The starting design was a nanobody (VHH) that sat across a helix and the neighbouring loops of a bacterial cupin domain protein, using its framework as well as its CDRs. Every structure and effect on binding described here was inferred by computation, not observed in an experiment.

Target sequence: MIFQGFEDTMRRIVTGDDANGKSTIIIDGPPSGGIGDPALGGLAEIWHEVTTGAINPKDASDLGESVSILAPAHGKVKVRWFMIQPTPPGAPPEMIAAAARQRFADFGAEHELRDQTRHPAMHQTQTLDIICLISGDASLVLDNTETRIKPGQIVIQRGASHGWTAHGGPALFLAVLIDRGPA

Starting nanobody, numbered sequentially rather than by an antibody scheme: EVQLVESGGGLVKPGGSLRLSCAASGFLSSYDILAWFRQAPGKEREFVSAIFRRGFIVYADSVKGRFTISRDNAKNSLYLQMNSLRAEDTAVYYCAAWILKENGRESEWTGVWGQGTLVTVSS

Computed backbone of the complex, before any changes:
Amino acid sequence: MIFQGFEDTMRRIVTGDDANGKSTIIIDGPPSGGIGDPALGGLAEIWHEVTTGAINPKDASDLGESVSILAPAHGKVKVRWFMIQPTPPGAPPEMIAAAARQRFADFGAEHELRDQTRHPAMHQTQTLDIICLISGDASLVLDNTETRIKPGQIVIQRGASHGWTAHGGPALFLAVLIDRGPA
Amino acid sequence: EVQLVESGGGLVKPGGSLRLSCAASGFLSSYDILAWFRQAPGKEREFVSAIFRRGFIVYADSVKGRFTISRDNAKNSLYLQMNSLRAEDTAVYYCAAWILKENGRESEWTGVWGQGTLVTVSS
Repeated sequence: MIFQGFEDTMRRIVTGDDANGKSTIIIDGPPSGGIGDPALGGLAEIWHEVTTGAINPKDASDLGESVSILAPAHGKVKVRWFMIQPTPPGAPPEMIAAAARQRFADFGAEHELRDQTRHPAMHQTQTLDIICLISGDASLVLDNTETRIKPGQIVIQRGASHGWTAHGGPALFLAVLIDRGPA
Repeated sequence: EVQLVESGGGLVKPGGSLRLSCAASGFLSSYDILAWFRQAPGKEREFVSAIFRRGFIVYADSVKGRFTISRDNAKNSLYLQMNSLRAEDTAVYYCAAWILKENGRESEWTGVWGQGTLVTVSS
């Protein structure tokens, strides 16, 4: 399990058709992959698919099997959970910022980091994001403001620079990221 | 409670090398973050390097390429290999360890610090 304590929450069910054209479950199980560390958080992948074209429900391929990347590939939507942990008390900001740079480099996303003095993991992608807090207590951090969010609340991230802070324990999010990069 | 004791400090010339050790009285392998910090006279303590339980390693920009952090779980020890030392590396070096303790949907970090070992880089 990629994230301890969330096994019962992180179940993905993917539907399709059987050979006779009848609806069925083609995948029922854990995330298709991920990257992370229980102490730092990470990404747990659900799905990654083109946003155009006809769906073939008989195609039982696991489209969640992809390289763990922060933003979807061009023309695609990416669905994942992500989890963050609170920072160690007394940890110097430099240590946290350096850890964030290395983590984003591991995702191929270091170029997406922004003002780390505002928040160590301040980042921006050219995506339309639908983000729901599933469990925990978190803040959304923007350049000019921040706001506390509770489970069930939704953030629509329209390509803005942002960061997330967890309070008192792990925060688990569902994220749907739709590529909106240059045509 | 784990206690951390640094050793290996001393006087070294610019361009030289030193290896610092941090011995623990308990199981270092149970900790999520193991780190080195340093504090020069009249300055605030600064981050040097950290290694996380699953092997993720971080360096401060000022030491990247010159310093190497490692651990030996069998010897319950954390190490810092310091090469190409410069006068600005003169400081008291501290090791530290943090563990994330989880209880349901809550988590809390607990940390410990060593006493420090002095490194002096001077001609």

The binder's framework residues F37 and F47 lay around M95 of the target helix, and its D61 formed a salt bridge with target R101. CDR2 reached from that helix to target P38 and L40. In CDR3, W98 and W109 rested on the target's proline-rich loop around P88, while S107 made a backbone-to-backbone hydrogen bond with target G168.

The first candidate changed F to R at position 52, F to Y at position 56 and L to S at position 100. Both phenylalanines had touched target L40, F56 also met the helix, and L100 lay against target Q85. It came out far behind the start in the prediction. No reliable pose emerged, so the contacts offered no explanation, though making three hydrophobic positions more polar at once was a plausible cause.

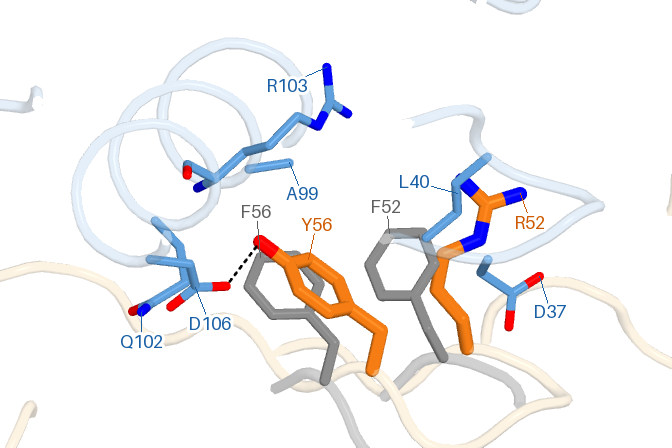
F to R at position 52 and F to Y at position 56, with old side chains gray, new ones orange, and target residues, including L40 and R103, blue. Each close-up shows one of several predicted models, with close polar atoms joined by dashes; the text counts only contacts that most of the models share.

Again from the start, a candidate changed I to Y at position 33, R to S at position 54 and V to I at position 58. On the target, I33 had grazed P88, R54 had met P38, and V58 had covered A98 and A99. The prediction put it behind. Y33 reached target P88 and M95, S54 hydrogen-bonded to target D37, and I58 met target M95, A99 and Q102. Binder F37, F47 and W98 lost contacts, suggesting that added bulk unsettled the fit.

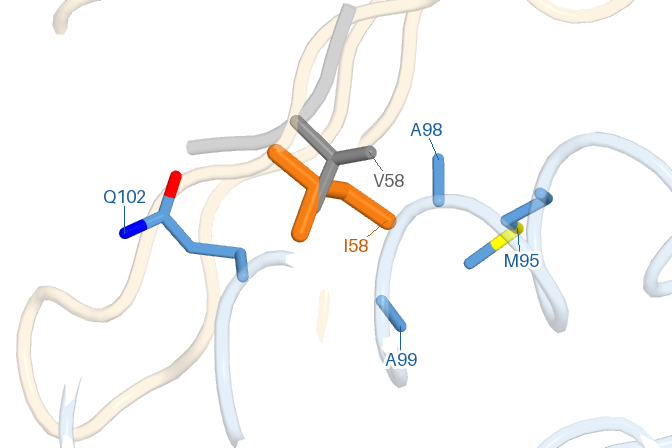
V to I at position 58, beside target M95, A98, A99 and Q102.

Next came I to F at position 33, L to H at position 100 and R to W at position 105. L100 had leaned on target Q85, whereas I33 only brushed target P88, and R105 target S135, G169 and P170. This candidate also trailed the start. F33 met target M95 while binder F37 and W98 lost it, and H100 and W105 made little contact. A ring at position 33 may have competed with aromatics already in place.

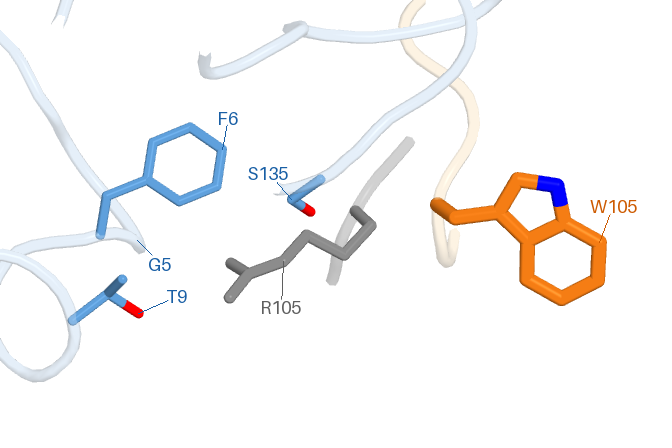
R to W at position 105, with target G5, F6, T9 and S135.

A single substitution, S to T at position 107, altered the residue that hydrogen-bonded to target Q85 and the G168 backbone. It came out ahead in the prediction and became the running best. Threonine kept both bonds and added packing against target P86 and G169. Its methyl group probably filled a little space, and its branched shape may have favoured an extended backbone.

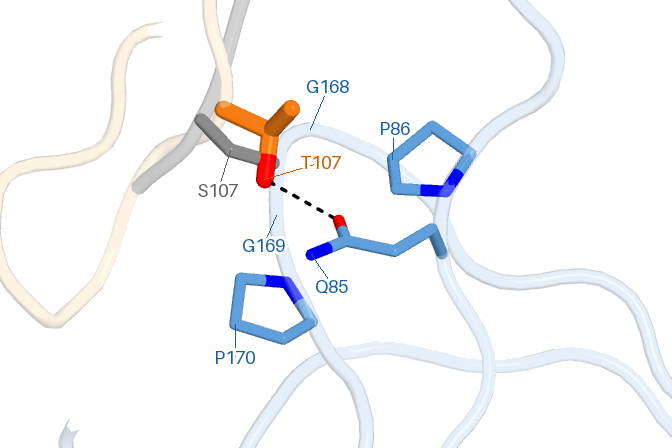
S to T at position 107, among target Q85, P86, G168 and G169.

The following candidate combined R to K at position 53, I to T at position 57 and T to S at position 107. R53 and I57 had skimmed target D37 and Q102 respectively, while T107 held the contacts just described. It fell behind the running best. Serine kept the hydrogen bonds but gave up the packing, consistent with the previous comparison, although the other substitutions may have contributed.

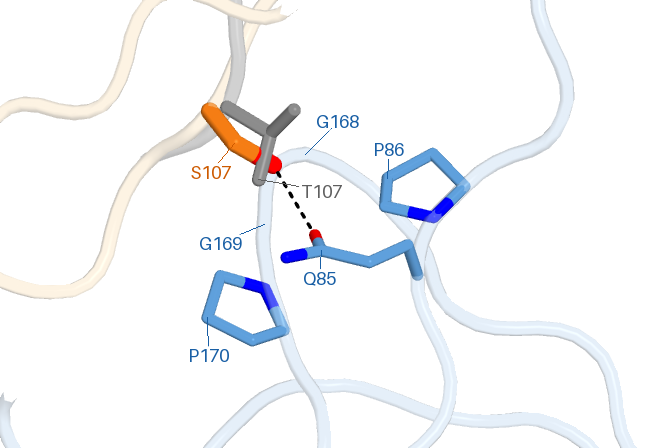
T to S at position 107, near target Q85, P86 and G168.

Changing F to L at position 56 replaced a ring that spanned target L40, A99, Q102 and R103. The prediction was about level, and the running best kept F56. Leucine held only target Q102 and R103, but binder F52 picked up target A99 and binder A50 met target M95, which may have compensated.

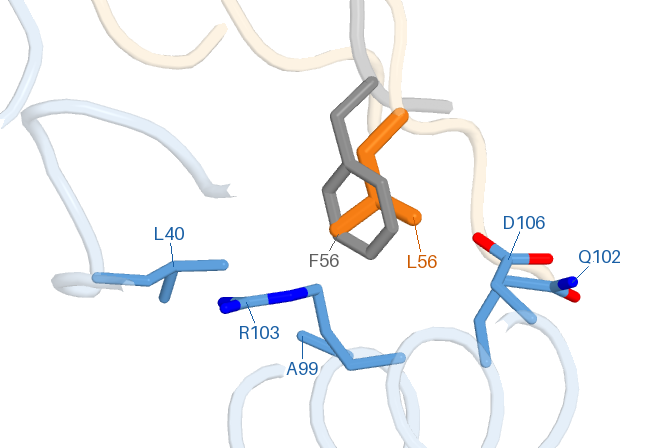
F to L at position 56, facing target L40, A99, Q102 and R103.

Another candidate paired A to I at position 50 with F to I at position 56. A50 had scarcely reached target M95, and F56 had bridged target L40 and the helix. The pair came out behind. I50 pressed on target M95 while binder W98 lost it, and I56 retained only target L40. Crowding at the methionine or poorer coverage of the helix could have been responsible.

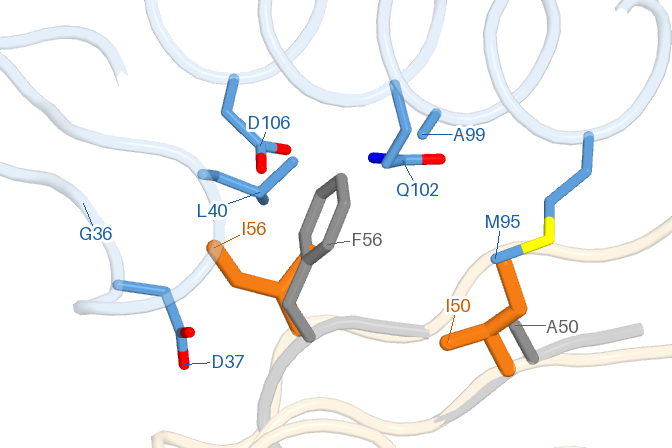
A to I at position 50 and F to I at position 56, with target L40, M95 and Q102.

Then came R to S at position 54, L to G at position 100 and E to Y at position 102. R54 had lain along target I2, D37 and P38, with a backbone hydrogen bond to D37, while L100 touched target Q85 and E102 hydrogen-bonded to it. The prediction placed this candidate ahead, and all three substitutions were carried forward. S54 added a hydrogen bond to target D37, Y102 rested on target P170, and G100 made no lasting contact. A hydroxyl suits a carboxylate and an aromatic ring suits proline, but neither was isolated, and S54 had also appeared in a candidate that trailed.

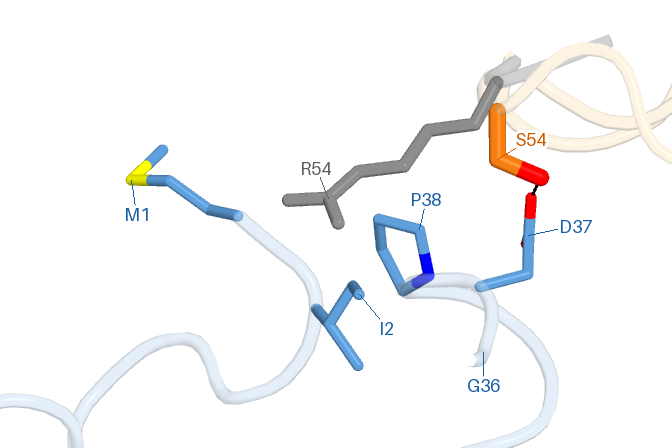
R to S at position 54, beside target I2, D37 and P38.

On that background, a candidate changed F to Y at position 52, S to R at position 54 and T to S at position 107. F52 had covered target D37, A39 and L40, while S54 bonded to target D37 and T107 to target Q85 and G168. It finished behind. Y52 kept the same partners, but R54 lacked serine's extra hydrogen bond and binder Y102 left target P170. Those losses, along with the removal of threonine, probably added up.

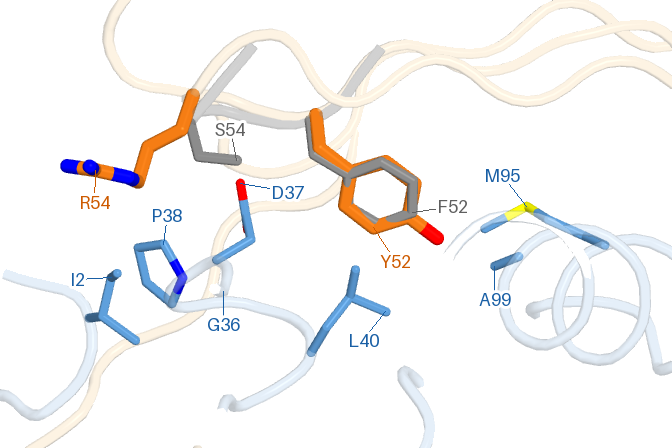
F to Y at position 52 and S to R at position 54, near target D37, P38 and L40.

V to Y at position 58 was tried alone, where valine had sat on target A98 and A99. The candidate dropped far behind in the prediction. Tyrosine lay against target A99 and Q102, and binder F56 lost both of those along with target L40. The large ring apparently had too little room against the helix and displaced its neighbour.

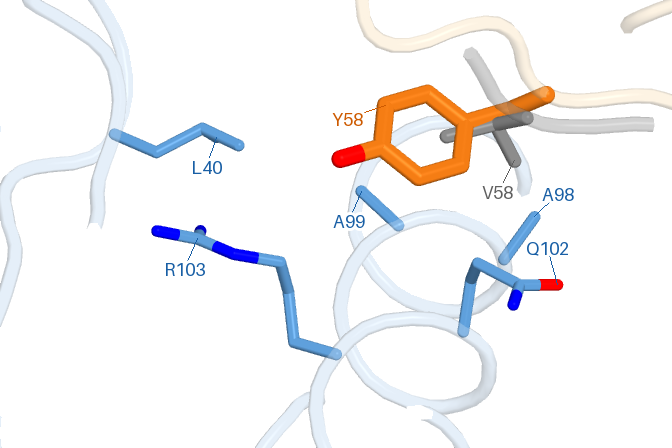
V to Y at position 58, against target A98, A99 and Q102.

The next pairing was R to S at position 53 and T to E at position 107. R53 had only brushed target D37 and P38, whereas T107 bonded to target Q85 and G168. This one came out behind. S53 remained peripheral, and E107 kept the backbone bond but lost the one to target Q85. A long, charged side chain was probably a poor replacement for a short hydroxyl-bearing one.

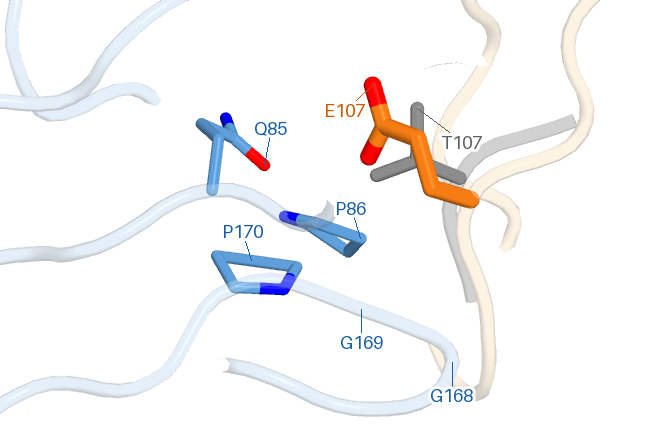
T to E at position 107, among target Q85, P86 and G168.

By itself, R to K at position 53 exchanged a residue in glancing contact with target D37 and P38. The prediction hardly moved, and arginine stayed. Lysine merely grazed target D37, so keeping the charge at this marginal position seemed to leave little to change.

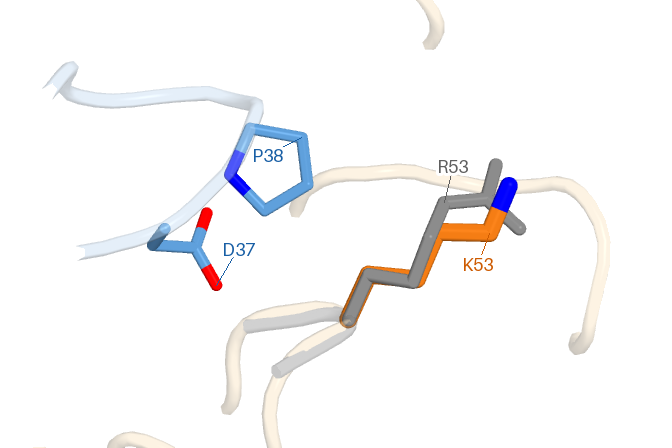
R to K at position 53, near target D37 and P38.

A further candidate changed F to I at position 52 and F to L at position 56. The rings had shared target L40, with F52 also on target D37 and A39 and F56 on the helix. It landed far behind the running best. I52 retained only target D37, and L56 only target Q102. Since L56 had been tolerated earlier beside F52, the likely problem was losing the ring at position 52, or both rings together, which left neither position covering target L40.

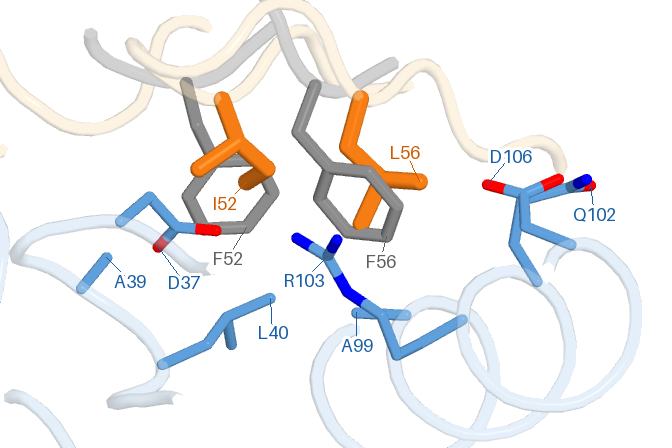
F to I at position 52 and F to L at position 56, around target D37, L40 and Q102.

F to Y at position 52 was then combined with G to L at position 100. F52 had rested on target D37, A39 and L40, and glycine had no steady partner. This candidate came out ahead in the prediction and took over as the running best. Y52 preserved the ring's contacts and L100 regained target Q85. Binder W98 gained a hydrogen bond to the target P89 backbone, and binder D61 again paired with target R101. Leucine may have steadied CDR3, but its share could not be separated from tyrosine's.

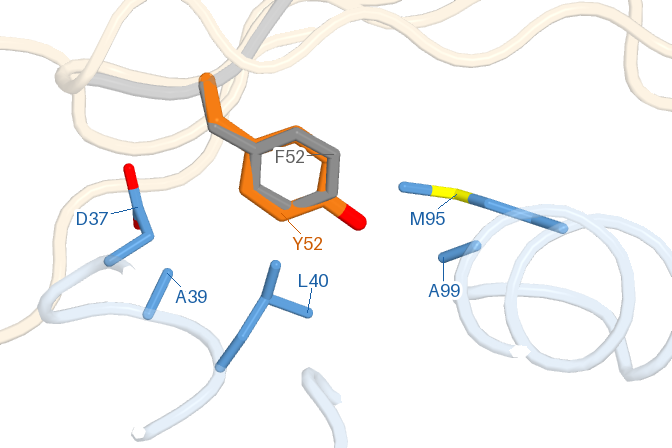
F to Y at position 52, over target D37, A39 and L40.

The next substitutions were D to Q at position 32 and Y to T at position 52. D32 had lightly touched target P38 and A39, while Y52 covered target D37, A39 and L40. The prediction left this candidate behind. Q32 stayed marginal, and T52 hydrogen-bonded to target D37 but lost A39 and L40, while binder S54 loosened its hold on that aspartate. A new polar bond apparently did not replace the ring's packing.

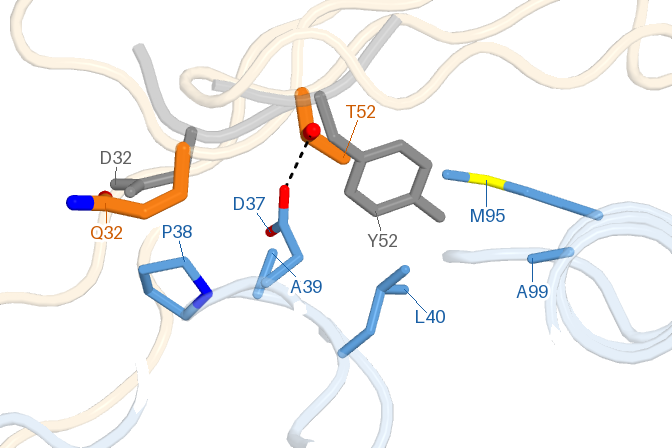
D to Q at position 32 and Y to T at position 52, with target D37, A39 and L40.

In CDR3, L to F at position 100 accompanied W to M at position 109. L100 had touched target Q85, and W109 had lain on target A39, P88 and P89 while hydrogen-bonding to the P86 backbone. The result was roughly even, leaving the running best unchanged. M109 followed target P86, P88 and P89, and F100 reached target A39 and P88. The new ring may have covered some of the surface that tryptophan vacated.

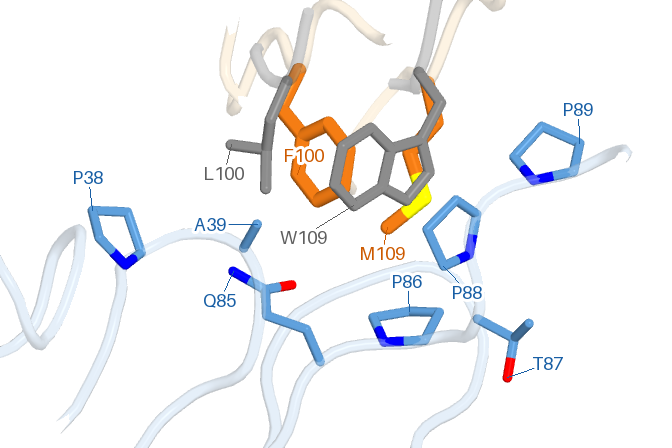
L to F at position 100 and W to M at position 109, beside target A39, P86, P88 and P89.

Another candidate changed S to D at position 54 and W to N at position 109. S54 had hydrogen-bonded to target D37, and W109 had spanned target A39 and the proline-rich loop. It came out far behind in the prediction. D54 put a negative charge close to target D37, while N109 kept target P88 and P89 but lost A39 and the bond to P86. Charge repulsion and reduced hydrophobic cover were both plausible causes.

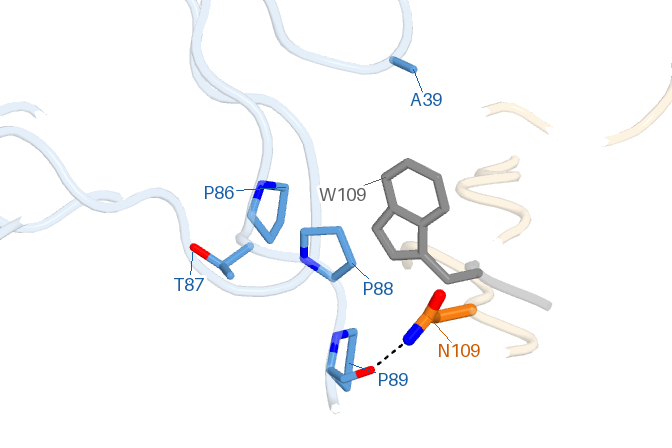
W to N at position 109, near target A39, P86, P88 and P89.

The best design overall came out far ahead of the start in the prediction, with a confidently modelled interface. It carried F to Y at position 52, R to S at position 54, E to Y at position 102 and S to T at position 107, with leucine back at position 100.

Its sequence: EVQLVESGGGLVKPGGSLRLSCAASGFLSSYDILAWFRQAPGKEREFVSAIYRSGFIVYADSVKGRFTISRDNAKNSLYLQMNSLRAEDTAVYYCAAWILKYNGRETEWTGVWGQGTLVTVSS

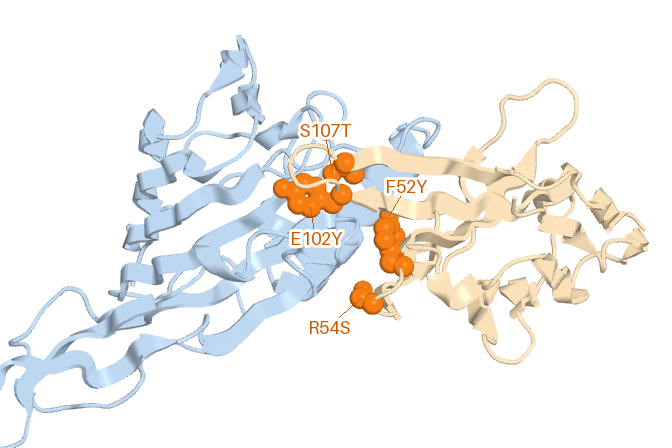
The whole final complex, with the target pale blue, the binder pale orange and side chains that differ from the start as orange spheres.

The predictions favoured a binder that covered this target's hydrophobic patches without crowding them. Binder F37, F47 and W98 surrounded target M95, a compact V58 fitted against target A98 and A99, and D61 paired with target R101. Target L40 was best served by an aromatic residue at binder position 52, supported by phenylalanine at 56, where leucine was tolerated beside that ring. The proline-rich loop suited a large hydrophobic residue at binder position 109, either tryptophan or methionine accompanied by F100. Around this core, the favoured design placed S54 at target D37, L100 and T107 at target Q85, and Y102 against target Q4, G5 and P170.

The changes to avoid, by the same predictions, were tyrosine at binder position 58 and the loss of both rings at 52 and 56. Rings at 33, extra bulk at 50, non-aromatic residues at 52, acidic residues at 54 or 107 and a small polar residue at 109 also looked unfavourable, though each was seen only alongside other substitutions.